Biochemist: The target is a non-heme iron oxygenase ferredoxin subunit from an unclassified Bradyrhizobium, with this sequence: MAWQKITTRDRVSSDTPFAFTVGERNFALFQVESSYYALDNVCPHAFALMSDGFVEGDTVECPLHGALFHIPTGRCLGPPADADLRSYPVRLEDEQILVDV

The starting minibinder is: SMERMMIAQFMKDMREFAIARLKAGELTDEQFKQAKEFMAELDKEIAEDPNFTLDELYAKHKVFRKAERAAAKQ

The two are predicted to dock like this:
Amino acid sequence: MAWQKITTRDRVSSDTPFAFTVGERNFALFQVESSYYALDNVCPHAFALMSDGFVEGDTVECPLHGALFHIPTGRCLGPPADADLRSYPVRLEDEQILVDV
Amino acid sequence: SMERMMIAQFMKDMREFAIARLKAGELTDEQFKQAKEFMAELDKEIAEDPNFTLDELYAKHKVFRKAERAAAKQ
Repeated sequence: MAWQKITTRDRVSSDTPFAFTVGERNFALFQVESSYYALDNVCPHAFALMSDGFVEGDTVECPLHGALFHIPTGRCLGPPADADLRSYPVRLEDEQILVDV
Repeated sequence: SMERMMIAQFMKDMREFAIARLKAGELTDEQFKQAKEFMAELDKEIAEDPNFTLDELYAKHKVFRKAERAAAKQ
């Protein structure tokens, strides 16, 4: 419900997704080109972290079962996963990345 | 404990995924051998360290998968 300062731009890259928590909820930040995206961090298929996954272009592969998700939307791109990751608004203020969670 | 159950389930899932990839022709025999050796070493570490954590499992698995994927692209 509120914008929270999460990290700085230099801590997030396409090769270095950024895991963060708010309360007991797990999230991940991803960079695709010049944009940043926030998704749920726990893979809906299995208990594995998407921040440990492998980014190729605008997709991330779950590290454990290879499920693919579209980073900008959280959309599941097929089996073995069958549910989307929730996506959250992201805003940049200079070097700060804020997420509305 | 919940964490130990999650570690055990993660190990089971790793083995199943490696076998599935081998059967699908997505791993060479050498890559499958390396995955088995990695999992065997993890099993040993988990058995010998009662304080082995899920976070440590994730970190070691990520390093292995990155190396595996890099080798596959060559």

Structural biologist: Every structure and outcome here is inferred by computation, and none is measured.

Biochemist: What happens with p.Tyr58Phe and p.His61Pro in the binder?

Structural biologist: The variant ranks far lower than its parent, the starting design, which stays. In the parent's third helix, Tyr58 rests against target Phe47 and Leu49, and His61 against target Pro63 and Leu64. The variant cannot be placed reliably, so its contacts are unknown. Phenylalanine drops a hydroxyl, while proline, lacking a backbone NH, may disrupt the helix.

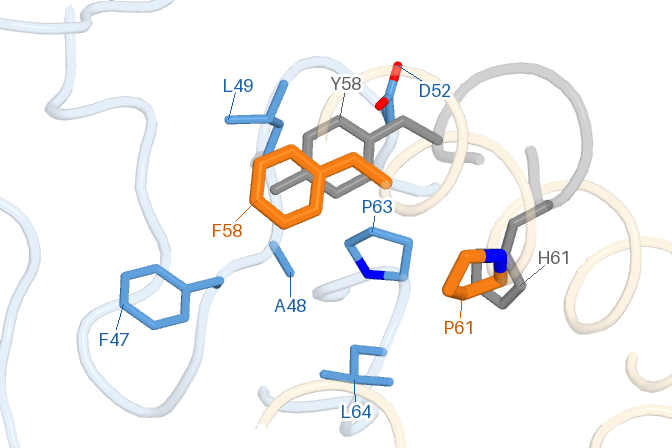
Binder changes p.Tyr58Phe and p.His61Pro near target Phe47, Leu49, Pro63 and Leu64, with old side chains gray, new ones orange and target residues blue. In every panel, a dashed line is a polar contact in that particular model; the text counts only contacts that most of the models share.

Biochemist: And p.Asp13Gly with p.Tyr58Ile?

Structural biologist: That pair ranks lower and is dropped. Asp13, in the binder's first helix, lies against target Leu64 and His65. Glycine removes that side chain, and the shorter, branched isoleucine may not reach target Phe47 and Leu49 as tyrosine does. With the docking uncertain, I cannot blame either change.

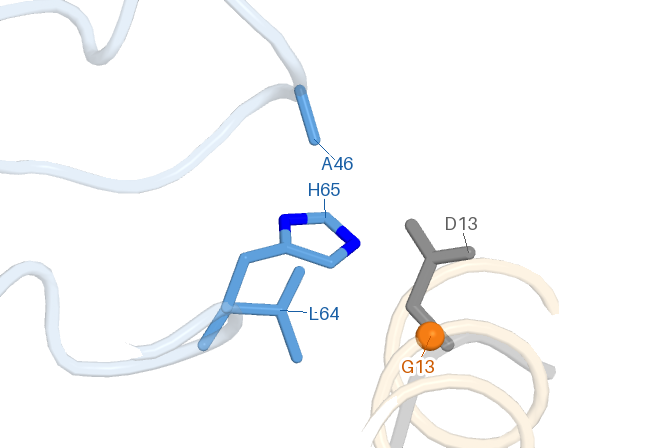
Binder change p.Asp13Gly beside target Leu64 and His65.

Biochemist: How do p.Phe10Ile and p.Lys66Gly fare?

Structural biologist: They also rank lower, with no dependable placement. The parent's Phe10, in the first helix, touches target Leu64, and its Lys66, in the third, touches target Phe54. Both replacements offer less surface to these hydrophobic residues, which could explain the decline.

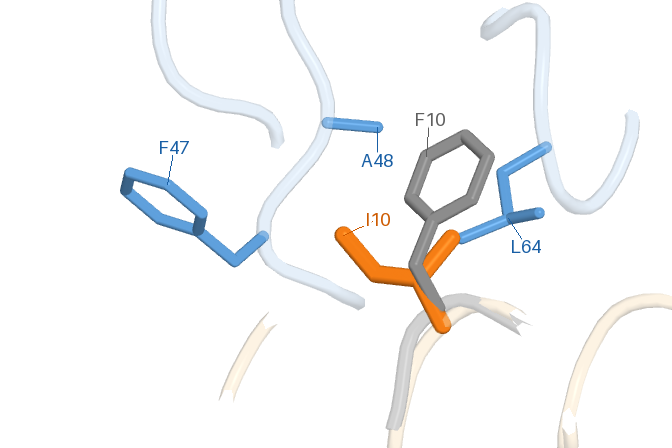
Binder change p.Phe10Ile near target Phe47, Ala48 and Leu64, with the variant superimposed on the parent's pose.

Biochemist: What about p.Arg65His plus p.Lys66Glu?

Structural biologist: The result ranks far lower. In the parent's third helix, Arg65 lies on target Phe54, forms a salt bridge with target Glu61 and hydrogen-bonds to the backbone of target Pro63. Histidine is shorter and mostly neutral, and glutamate brings negative charge toward an acidic patch. Either could hurt, though the new arrangement is unresolved.

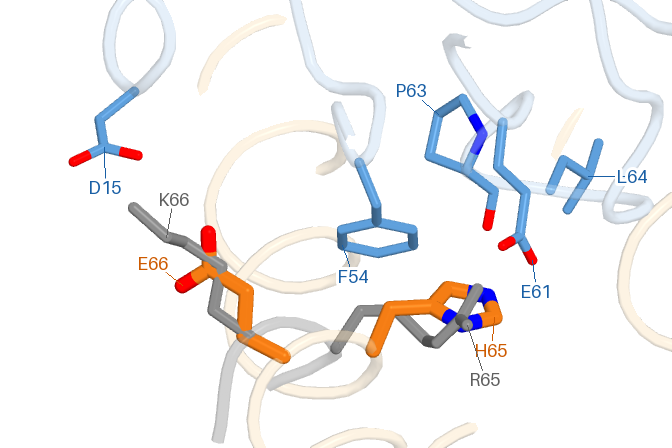
Binder changes p.Arg65His and p.Lys66Glu near target Phe54, Glu61 and Pro63.

Biochemist: Suppose the changes are p.Tyr58Phe and p.Arg65Lys?

Structural biologist: Even this conservative pair ranks lower, and its position on the target is unclear. Lysine keeps the charge but lacks arginine's flat, branched tip, so it may struggle to engage target Glu61 and Pro63 together. Losing the binder's Tyr58 hydroxyl could matter too.

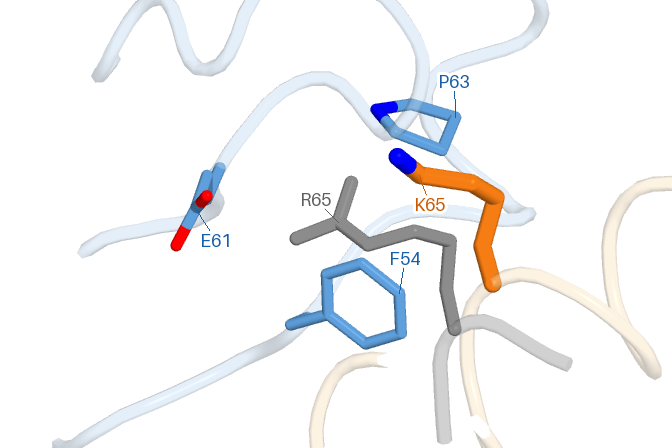
Binder change p.Arg65Lys near target Phe54, Glu61 and Pro63.

Biochemist: Where does a step with p.Phe10His and p.Asp13Glu land?

Structural biologist: It ranks lower than the starting design, still the parent. Both original side chains meet target Leu64, and Asp13 also meets target His65. A polar ring and a longer acid may suit that leucine poorly, but there is no trustworthy model of the complex to check.

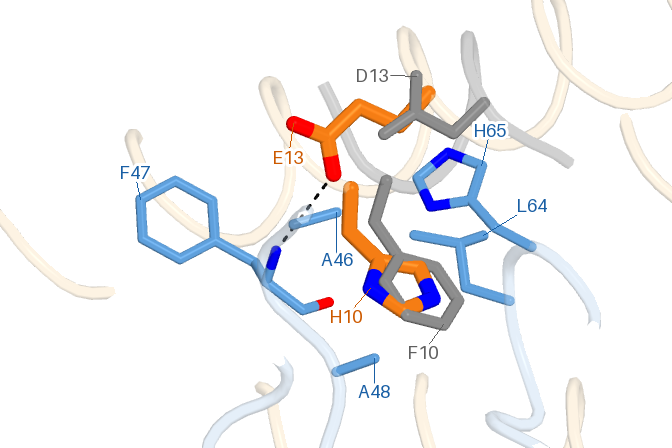
Binder changes p.Asp13Glu and p.Phe10His near target Phe47, Leu64 and His65.

Biochemist: And p.Phe17Gly alongside p.Lys66Glu?

Structural biologist: Lower again in the ranking, with the docking unsettled. Phe17, in the binder's first helix, covers target Leu64 and His65, and glycine has no side chain to do that. The charge reversal at binder position 66, where lysine meets target Phe54, may contribute.

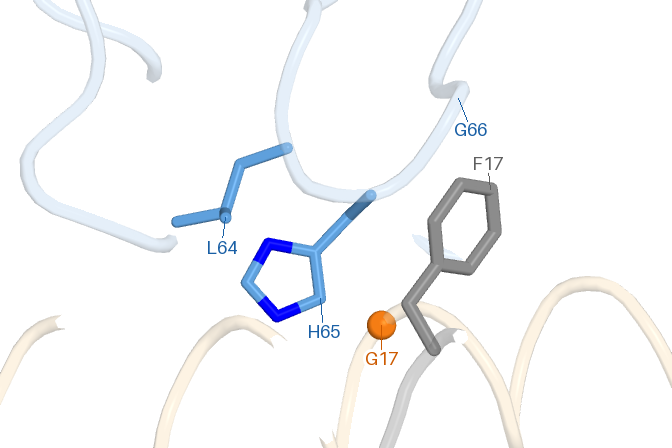
Binder change p.Phe17Gly beside target Leu64, His65 and Gly66.

Biochemist: What comes of p.Phe17Tyr and p.Lys62Phe?

Structural biologist: The design ranks far lower. Lys62, in the parent's third helix, forms a salt bridge with target Asp52, which phenylalanine cannot do. Tyrosine adds a hydroxyl to the ring facing target Leu64 and His65. Both are plausible costs, but the variant's contacts cannot be read reliably.

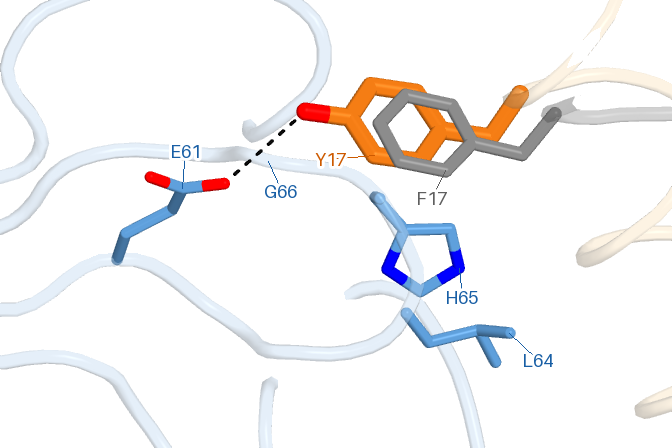
Binder change p.Phe17Tyr near target Glu61, Leu64 and His65.

Biochemist: How about p.Asp13Gln with p.Arg69Met?

Structural biologist: These rank far lower too. The parent's Arg69, in the third helix, touches target Phe54 and forms salt bridges with target Glu56 and Glu61. Methionine cannot make those bridges, and glutamine puts a longer, neutral group by target Leu64 and His65. No credible placement emerges, so the cause stays open.

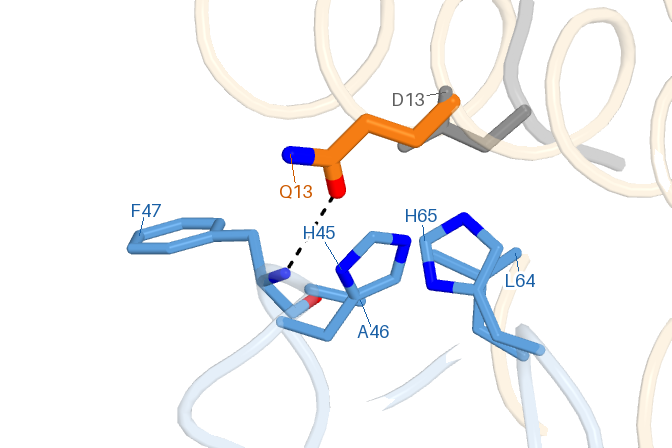
Binder change p.Asp13Gln near target Phe47, Leu64 and His65.

Biochemist: What do p.Leu54Tyr and p.Arg69Gly do?

Structural biologist: They rank far lower, leaving the parent unchanged. Binder Leu54, early in the third helix, touches target Phe47, where tyrosine might be too bulky. Glycine at binder position 69 has nothing to lay on target Phe54 and may loosen the helix. These are guesses, since the complex is poorly defined.

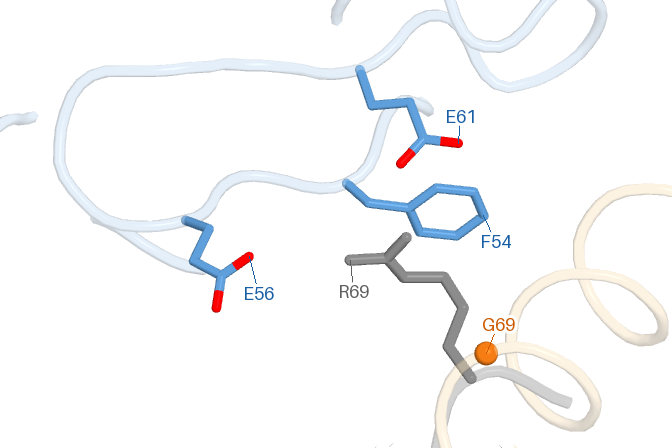
Binder change p.Arg69Gly near target Phe54, Glu56 and Glu61.

Biochemist: And p.Tyr58Arg together with p.Lys66Arg?

Structural biologist: This design ranks far higher and becomes the parent. Binder Arg58 keeps tyrosine's contact with target Leu49 and trades its packing against target Phe47 for a hydrogen bond to that residue's backbone. Binder Arg66 hydrogen-bonds to the backbone of target Gly53, whereas lysine leaned on target Phe54. Meanwhile, binder Gln9 and Phe10 gain contact with target Phe47, and Phe10 also reaches target Ala48.

Biochemist: Why would arginine suit those sites?

Structural biologist: Its long stem can lie along hydrophobic groups while its tip donates hydrogen bonds to backbone carbonyls. That may seat the binder more snugly, though the two changes arrive together and neither can take the credit alone.

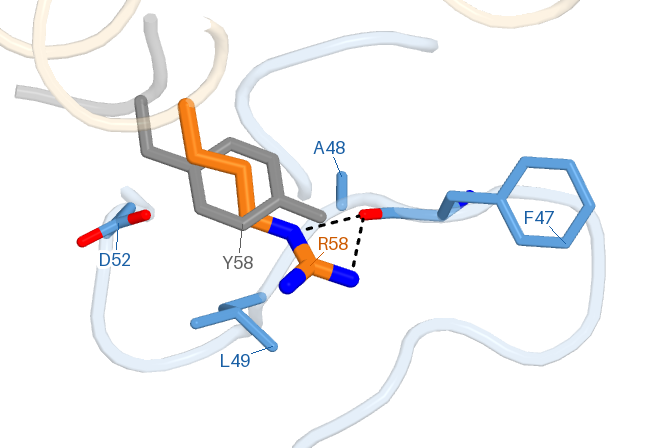
Binder change p.Tyr58Arg near target Phe47, Ala48, Leu49 and Asp52.

Biochemist: From that parent, what about p.Arg65Tyr and p.Arg66Glu?

Structural biologist: They rank far lower and are discarded. Binder Tyr65 touches target Gly53, Phe54 and Pro63 and hydrogen-bonds to target Glu61, but arginine's salt bridge and backbone bond are gone. Binder Glu66 loses the bond to target Gly53 and finds no lasting partner, and binder Arg69 loses its bridge to target Glu56. Removing positive charge probably suits this acidic patch poorly.

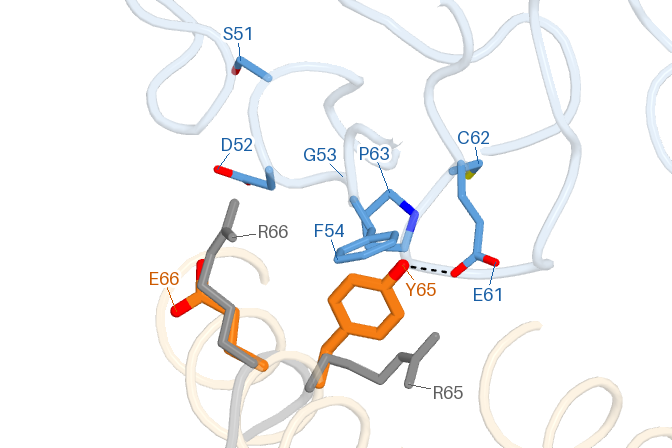
Binder changes p.Arg65Tyr and p.Arg66Glu near target Asp52, Gly53, Phe54, Glu61 and Pro63.

Biochemist: And p.Met6Phe with p.Arg65Leu?

Structural biologist: Far lower in rank, so the parent holds. In the binder's first helix, Phe6 touches target Phe47 as methionine did. Binder Leu65 sits against target Phe54 and Pro63 but makes neither of arginine's polar links. Binder Arg69 and Lys73 also lose their bridges to target Glu56. Hydrophobic contact alone seems insufficient at position 65, although Phe6 may share the blame.

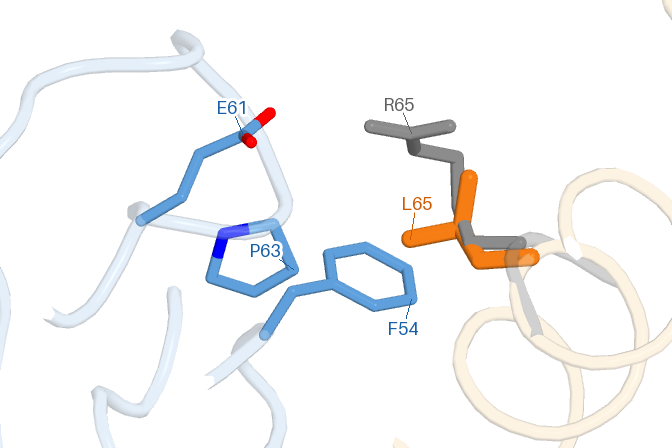
Binder change p.Arg65Leu near target Phe54, Glu61 and Pro63.

Biochemist: What is the outcome of p.Asp13Gly and p.Arg69His?

Structural biologist: The pair ranks higher and is carried into a new parent. Binder Asp13 had touched target Leu64 and His65 and hydrogen-bonded to the histidine, whereas Gly13 only grazes Leu64. Binder His69 stays on target Phe54 but gives up the salt bridges to target Glu56 and Glu61, and binder Lys73 loses its bridge to Glu56.

Biochemist: So it improves while losing contacts?

Structural biologist: Yes, the contacts do not explain this gain, though those links are evidently dispensable here. The same glycine appeared in a lower-ranked step, with another partner and parent, which shows how little a paired result says about one change.

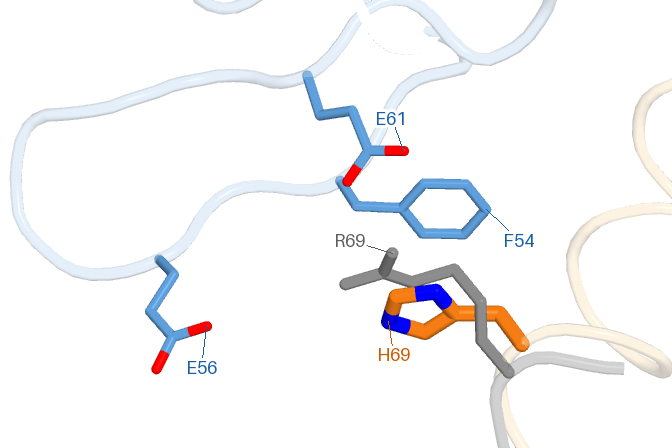
Binder change p.Arg69His near target Phe54, Glu56 and Glu61.

Biochemist: How do p.Leu54Glu and p.His61Asn compare with the new parent?

Structural biologist: They rank far lower and are not kept. Binder position 54 only brushes target Phe47, before and after. Binder Asn61 hydrogen-bonds to the backbone of target Pro63 but loses histidine's packing against Pro63 and Leu64. Binder Phe10 leaves target Phe47, and binder Arg58 and Arg66 lose backbone bonds to target Phe47 and Asp52, respectively. Binder Lys73 regains its bridge to target Glu56, yet the wider losses suggest a poorer fit.

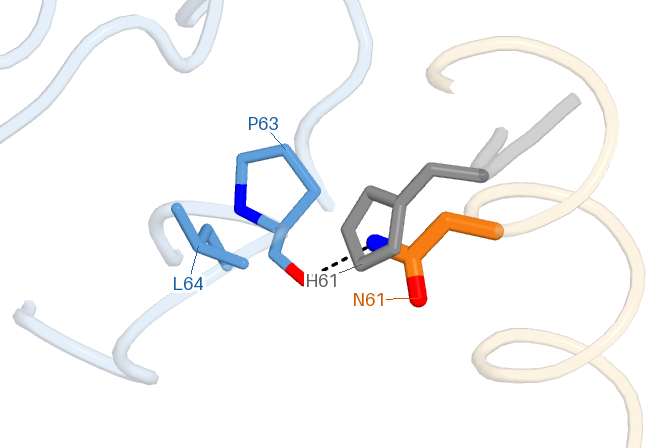
Binder change p.His61Asn beside target Pro63 and Leu64.

Biochemist: What about combining p.Phe17Tyr and p.Arg65Leu?

Structural biologist: That combination ranks far lower and cannot be positioned with confidence. The parent's Phe17 lies over target Leu64, His65 and Gly66, where an added hydroxyl may fit badly. Leucine again cannot supply the polar links from binder Arg65 to target Glu61 and Pro63.

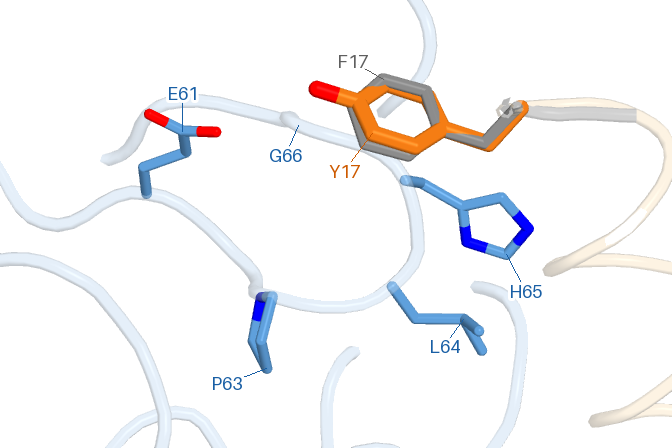
Binder change p.Phe17Tyr near target Leu64, His65 and Gly66, with the variant overlaid on the parent's pose.

Biochemist: And p.Met14Ile with p.Phe17His?

Structural biologist: This variant ranks lower, so the parent stands. In the binder's first helix, Ile14 touches target Leu64 as methionine did. Binder His17 keeps contact with target Leu64 and His65 and adds a hydrogen bond to the Leu64 backbone, but no longer reaches target Gly66. The smaller, polar ring may cover this surface less well, or branched isoleucine may suit the helix less.

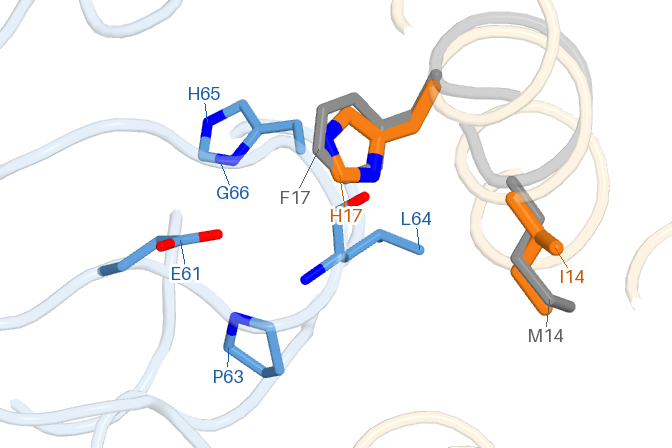
Binder changes p.Phe17His and p.Met14Ile near target Leu64, His65 and Gly66.

Biochemist: Which design is best overall?

Structural biologist: The one carrying p.Asp13Gly, p.Tyr58Arg, p.Lys66Arg and p.Arg69His. It ranks far higher than the start, and its interface is predicted with confidence. Its sequence is: SMERMMIAQFMKGMREFAIARLKAGELTDEQFKQAKEFMAELDKEIAEDPNFTLDELRAKHKVFRRAEHAAAKQ

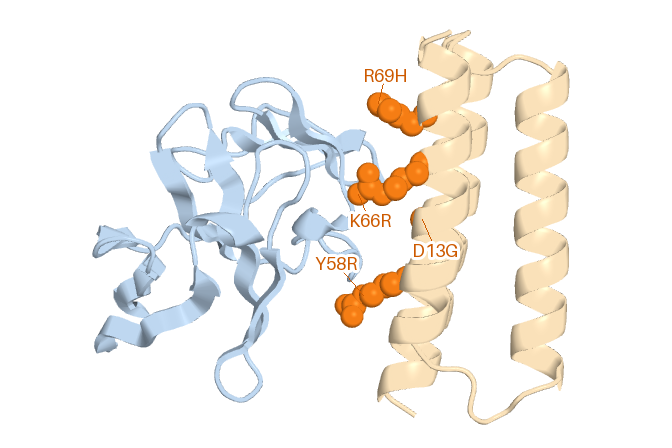
The whole final complex, with the target pale blue, the binder pale orange and side chains that differ from the start as orange spheres.

Biochemist: What does this target want from a binder?

Structural biologist: The predictions favor hydrophobic cover for the target's loops around Phe47 and Leu64. The binder's first helix supplies it through Met6, Phe10, Met14 and Phe17, helped by Gln9, while His61 in the third helix fits against target Pro63 and Leu64.

They also favor long, positive side chains along that third helix. Binder Arg58 bonds to the backbone of target Phe47, and Arg66 to that of target Asp52 and Gly53. Binder Lys62 pairs with target Asp52, and Arg65 links target Phe54, Glu61 and Pro63. Binder position 13 can do without a side chain, and histidine at 69 suffices against target Phe54, with no salt bridge to target Glu56.

Since every change came with a partner, the cautions are provisional. In the binder, the predictions argue against replacing Arg65, His61 or Lys62, putting glutamate at position 66, or exchanging Phe10 or Phe17 for something smaller or more polar.